Q: How can a binder grip an exposed strand edge and a greasy patch fringed with lysine and arginine? That is the problem at this site on a LysM domain-containing protein from Gammaproteobacteria.

The target is: MQNSNTSQQKISHIVKSGDTLWDIARKYKISTKQLAKWNGMAPGDMLHPGKTLVVWQESGVTSGVTKKLTYTVRNGDSLSLIASKFNVKVSDIGKWNSLNTKRYLQPGQKLKLYVDVTRLNASS

The starting minibinder is: DNPYPILKEEVEIGGGVGAIIEYWSPYAIDFRIFFRGRVIFRAILSRREARRMVRELRRSGNYYLEEIGEDLKYFLKFVDVLEAN

Predicted starting complex, target first:
């Protein structure tokens, strides 16, 4: 487990008899999917008492958090303007939406964006 | 006549719980919470009301509602970025 980034703190949880992933996730206020993913588990995997689970919690330092958004193009938008506002690359918008390097956007066109909330441009 | 919101996010938290958040105008955020495919809460919120909702969700003591509240907080940041000059 690498924690060279200072955005999260590692916690070790020792599984007790009767624990479920849901119970442990609830205790630490994290999703069951996150807990399973961090520990190389599927949701249906058996939890054995005495197993140590890794829990990652924020320690007050912002971690990279990527959100999927659907943006509807407005009059006056361009890929470069949208990319600047969300601090993403024009090329990435193209890849996510299977667009050529064409610069024409139509108002009403939908774009998928994957935006890291920790990298939003405050000057926009 | 645009039948689509300016910005939309759909998120699944887990346990059958998720949210759909749509930004339609500076004064209209369509906020829905669903459980196992059924909408269990819906409100049309101003940005101010949405910020209040963030606080209420994050202090609820319920894991899923707190996660939705954090997600709504980030969604409002995206709205702020869109509406900045």

A: It can pair backbone with backbone, cover the nonpolar surface and offer acids to the rim. All structures and binding outcomes here are computed predictions, not measurements.

On the binder's first strand, I6 and K8 make backbone hydrogen bonds with target T72 and T70, while L7 covers target L69 and Y71. From its second helix, F78 nestles among target K67, L69, F86, V115, V117 and L120, and L82 meets target Y71 and F86. Binder D71 and E83 form salt bridges with target K67 and R74. This design is the reference until a candidate outranks it.

Q: What does E12Q/Y64V/D71W do?

A: It ranks worse. On the second helix, W71 gives up the salt bridge to target K67, while V64 finds target W22. Binder position 12 stays off the interface. The missing charge pair may explain the loss, but no swap is isolated.

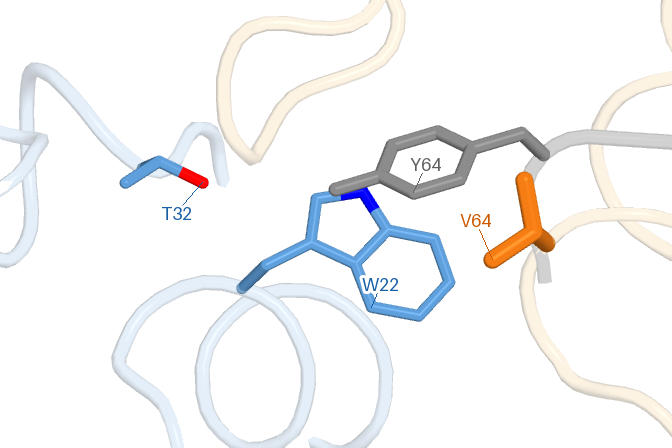
Y64V near target W22 and T32, with the old side chain gray, the new one orange and target residues blue. Only one of the repeated predictions is pictured each time, with dashes for its possible hydrogen bonds; only those that persist from model to model count as bonds in the text.

Q: And Y74L/K77Y/L82E, all on that helix?

A: A large predicted loss. Binder L74 keeps the tyrosine's partners, and Y77 leans on target L120. E82 gains salt bridges to target R74 and K85 but stops covering target Y71 and F86, and binder E83 loses its bridge. Charge seems a poor substitute for that nonpolar cover.

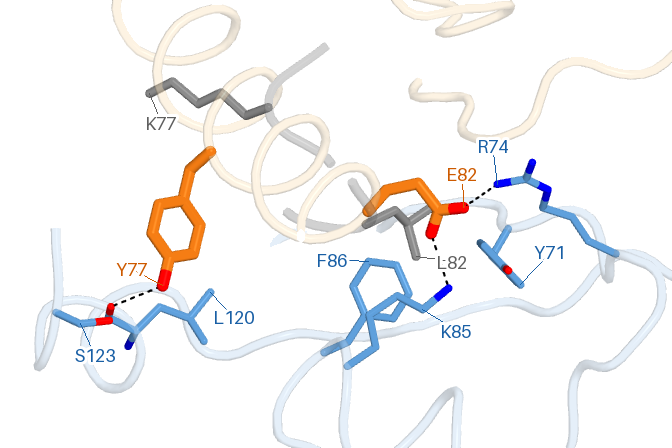
L82E and K77Y with target Y71, R74, K85, F86 and L120.

Q: How does I6L/Y63I/F78M fare?

A: This candidate ranks worse. Binder L6 keeps the strand contacts, and position 63 has no lasting partner. M78 reaches most of the phenylalanine's neighbours but not target F86. The pose also moves, so the cause is uncertain.

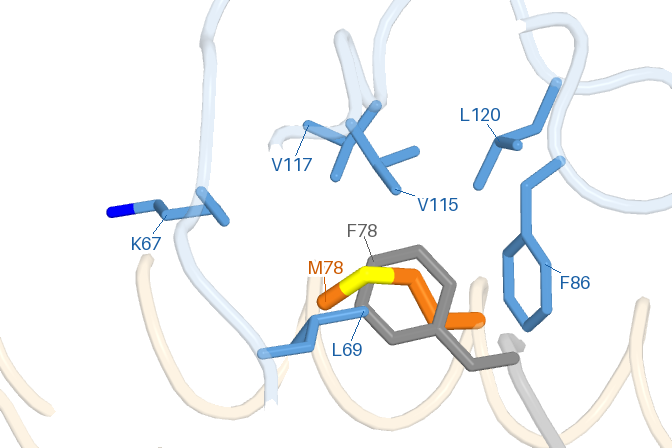
F78M among target K67, L69, F86, V115, V117 and L120.

Q: What about Y63Q/E67W/L82W?

A: It ranks far worse. Binder Q63 stays unengaged, and W67 reaches target K29 and I30. W82 loses target F86 and the backbone hydrogen bonds to target R74 and K85, and the binder's E83 bridge disappears. An indole may be too bulky for this end of the helix.

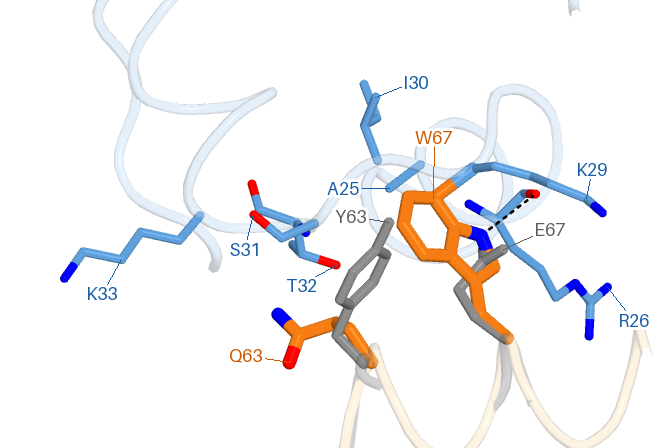
Y63Q and E67W near target K29 and I30, with the old binder laid onto the new pose.

Q: Where does I6D/L82V/A84T land?

A: Far below the reference. No reliable complex is predicted, so the new contacts are unknown. Binder A84 only grazes the target in the reference, whereas I6 and L82 both cover target Y71, a job that aspartate and the shorter valine plausibly do less well.

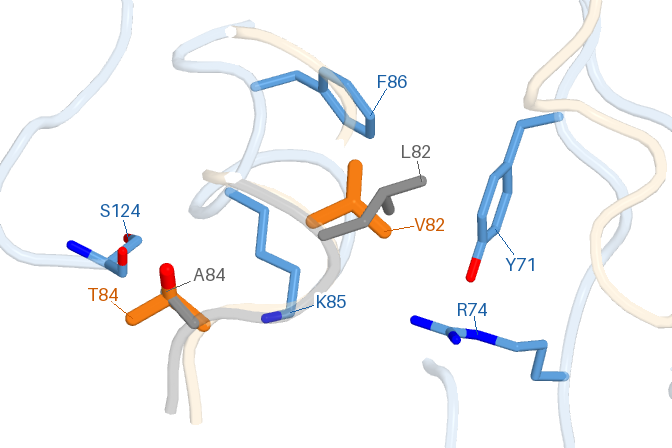
L82V and A84T near target Y71, R74, K85 and F86, with the variant laid onto the earlier pose.

Q: Suppose the swaps are I6L/L7I/Y64M?

A: The predicted loss is large. Binder L6 still pairs with target T72 and M64 makes no stable contact, but I7 loses target L69. In the shifted pose, the backbone hydrogen bonds of binder L82 and the E83 bridge also go. Side-chain branching on the strand may affect how the helix sits.

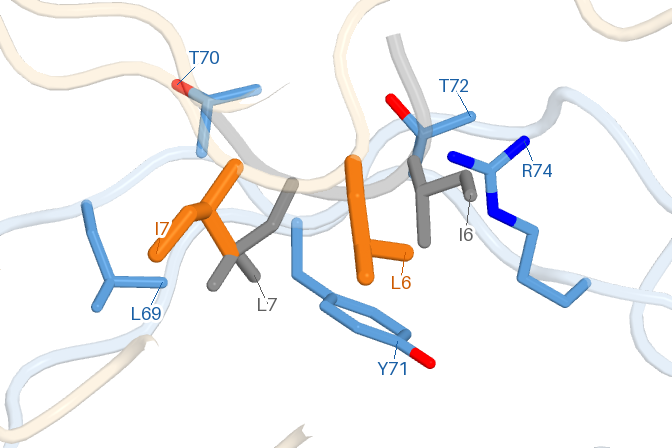
I6L and L7I beside target L69, Y71, T72 and R74.

Q: What comes of N2K/I6A/L82H?

A: It ranks far worse. Binder K2 loses a faint touch on target T72. A6 keeps its backbone pairing but no longer reaches target Y71 or R74, and H82 rests only against target R74. Uncovering the target's aromatic rings is a likely cost.

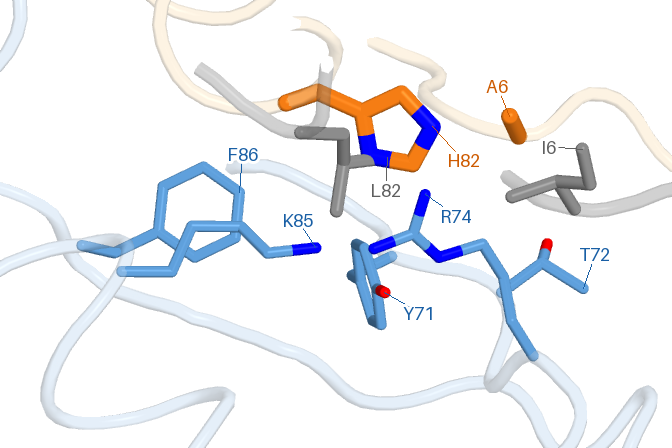
L82H and I6A with target Y71, R74 and F86.

Q: And I6V/R58K/Y74D?

A: Essentially no change. Binder V6, branched like isoleucine, preserves the strand contacts, and K58 on the first helix has no partner. D74 stays against target K67 and V117 and adds a salt bridge to that lysine, without lifting the candidate.

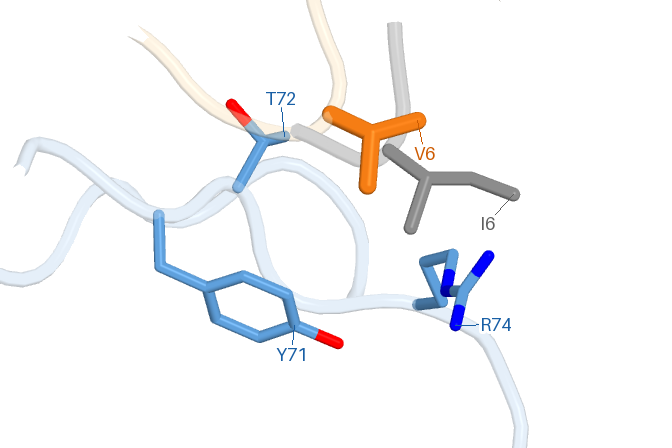
I6V beside target Y71, T72 and R74.

Q: How about L7M/K77W/L82M?

A: That brings a large predicted loss. Binder M7 trades target Y71 for F86, and W77 settles against target L120. M82 keeps its backbone hydrogen bonds but loses target F86. Leucine's shape may matter beyond its greasiness, at either position.

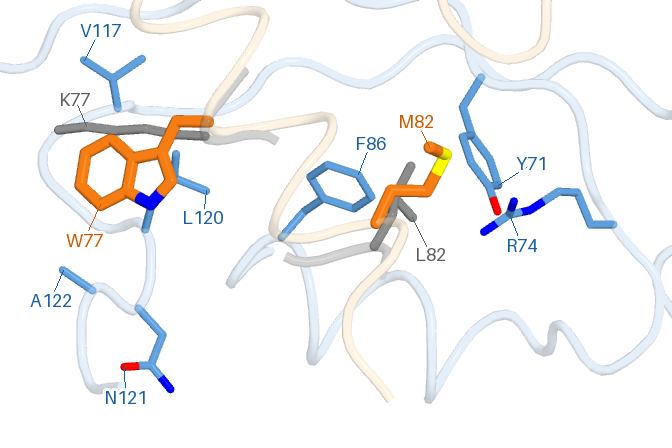
L82M and K77W with target Y71, R74, F86 and L120.

Q: What happens with Y4H/E12Q/I13E?

A: A predicted gain, and all three swaps enter the reference. In the binder's opening loop, H4 lies against target K110 as tyrosine does, while Q12 and E13 on the strand have no lasting partners. The pose moves, but these contacts do not explain the gain.

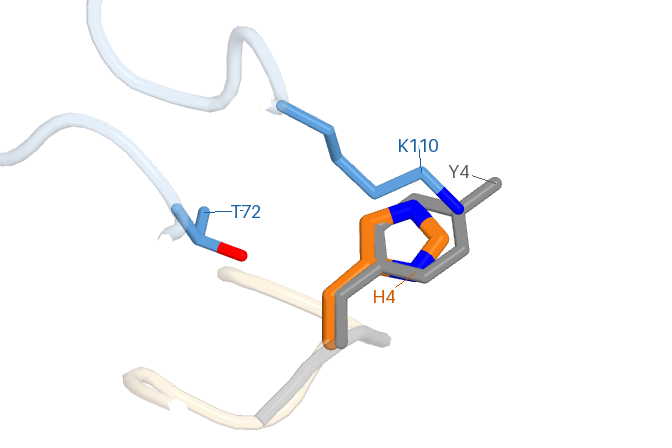
Y4H near target T72 and K110, with the old binder laid onto the new pose.

Q: On that reference, what does I6L/K73H/E83V do?

A: It ranks worse. Binder L6 retains its contacts and position 73 remains unengaged. V83 cannot form the salt bridge to target R74, and binder L82 loses its backbone hydrogen bond to target K85. Removing the acid may loosen the helix end.

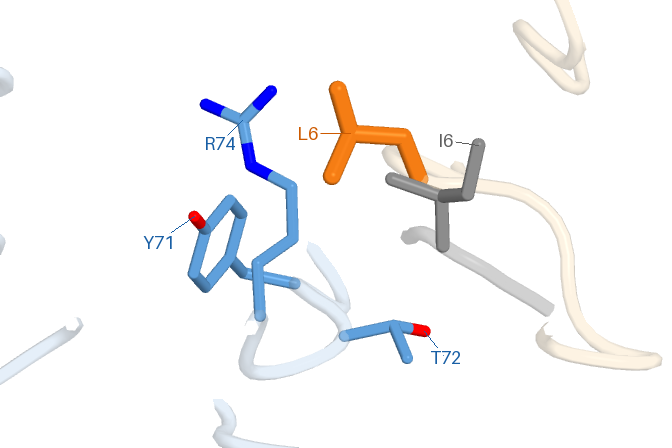
I6L beside target Y71, T72 and R74.

Q: And E67F/Y74Q/F78W?

A: The result is a large predicted loss, with no trustworthy pose. In the reference, binder E67 has no partner, Y74 covers target V117, and F78 fills the nonpolar patch. Tryptophan might crowd that patch while glutamine covers less of it, but this is conjecture.

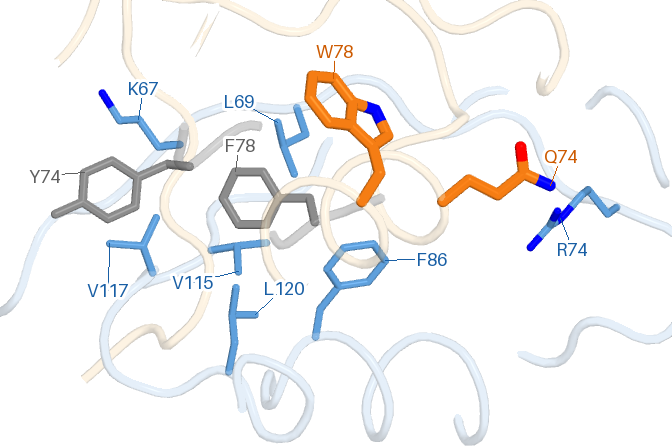
F78W and Y74Q near target L69, F86, V117 and L120, with the variant laid onto the earlier pose.

Q: What about S25E/Y74W/F78A?

A: It ranks better and becomes the reference. Binder E25 gives a previously unengaged loop position a salt bridge to target R74, and W74 spreads from target V117 onto T118. A78 only brushes the patch that phenylalanine fills, while binder K77 settles onto target L120 and L82 loses its backbone bond to target R74. The new contacts may outweigh these losses, or the small alanine may let the helix reseat.

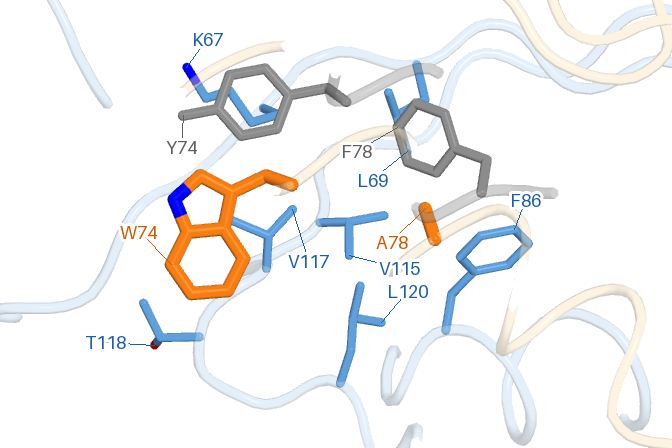
F78A and Y74W with target L69, F86, V117, T118 and L120.

Q: How does I6H/G15D/D80E compare with that?

A: It shows a predicted loss, although binder H6 keeps the strand contacts and adds a hydrogen bond to target Y71. D15, in a loop, merely skims target S17, and E80 on the helix skims target A122. The contacts offer no clear reason.

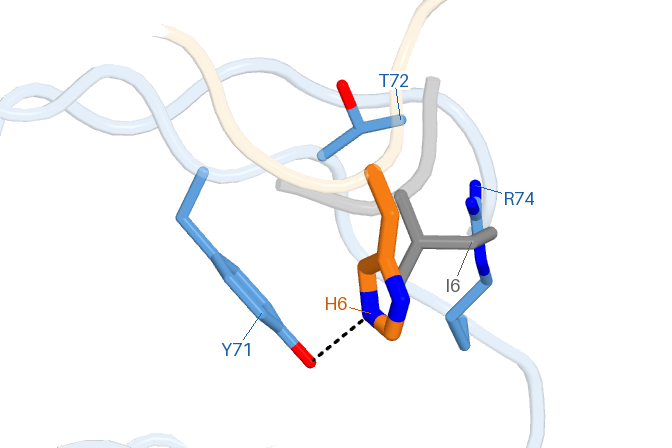
I6H beside target Y71, T72 and R74.

Q: And D1S/G15D/Y63T?

A: The ranking holds about level, so the reference stays. Binder S1 is unengaged, D15 grazes target G18, and T63 meets target K16. That contact may be offset elsewhere, as binder H4 loses a hydrogen bond to target K110 and V81 leaves target L120.

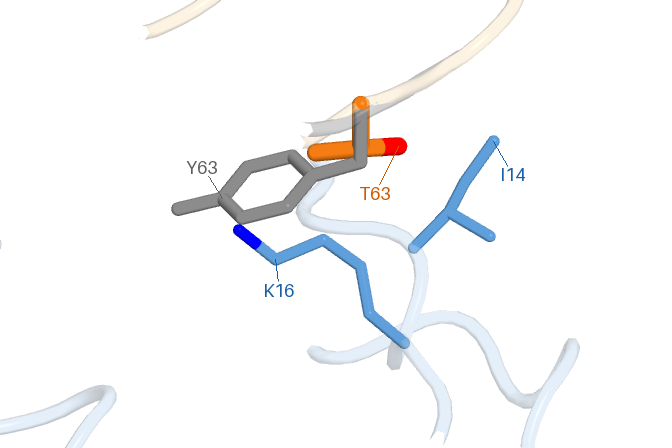
Y63T near target I14 and K16, with the old binder laid onto the new pose.

Q: What if the combination is I6H/G15D/Y63T?

A: Then it ranks worse. Binder D15 and T63 have no stable partners, and H6 keeps target T72 and R74 but loses Y71. Since the previous candidate shares G15D/Y63T and holds level, histidine is the likely cause, though D1S also differs.

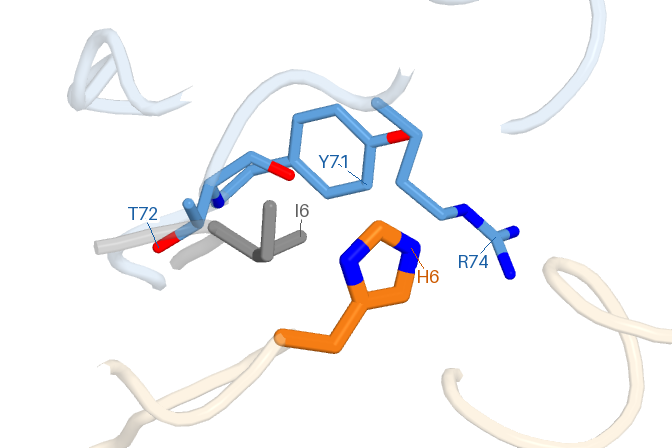
I6H with target Y71, T72 and R74.

Q: Where does I6K/Y63L/K77R fall?

A: About even with the reference. Binder K6 still lies along target Y71 and R74, presumably using its hydrocarbon stem, and L63 is unengaged. R77 stays against target L120 but loses lysine's hydrogen bond to that backbone. The binder's E83 bridge and H4's hydrogen bond to target K110 also go, perhaps balanced by H4 reaching target T72 and R74 and L7 reaching target F86.

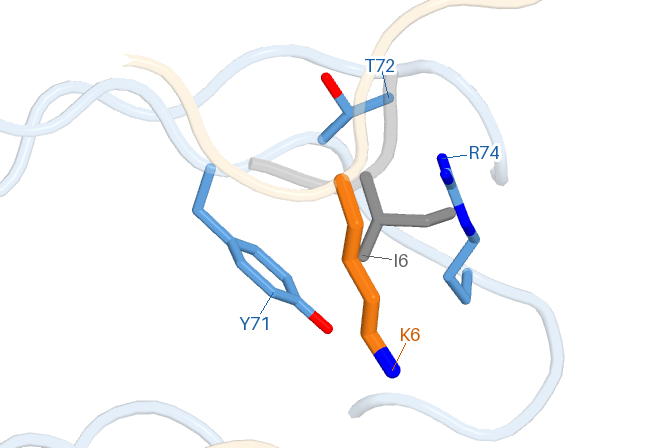
I6K beside target Y71, T72 and R74.

Q: Which design ranks best overall?

A: The one carrying Y4H/E12Q/I13E and S25E/Y74W/F78A, a predicted gain over the start with a confidently modelled interface.

Its sequence is: DNPHPILKEEVQEGGGVGAIIEYWEPYAIDFRIFFRGRVIFRAILSRREARRMVRELRRSGNYYLEEIGEDLKWFLKAVDVLEAN

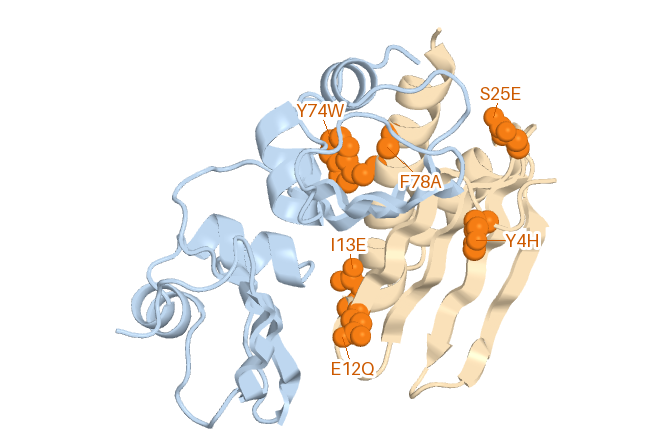
The final complex, with the target pale blue, the binder pale orange and side chains that differ from the start as orange spheres.

Q: So what does this target want from a binder?

A: The swaps come in groups, so single-position preferences are inferences. The predictions favor a strand paired with target T70 and T72, with binder I6 and L7 covering target Y71 and L69. Valine and lysine appear tolerable at binder position 6, whereas candidates with leucine, histidine, alanine or aspartate there all rank worse. Leucine is favored at binder position 82, over target Y71 and F86. Every candidate replacing L7 or L82 shows a large predicted loss, even with another nonpolar residue.

Along the helix, the favored design sets W74 against target V117 and T118, and K77 and V81 against target L120. Binder position 78 can be small in the company of W74 and E25, while methionine and tryptophan there appear only in predicted losses. At the rim, the predictions favor acids, with binder D71 facing target K67 and binder E25 and E83 facing target R74, provided that charge does not replace the nonpolar cover on the target's aromatic rings.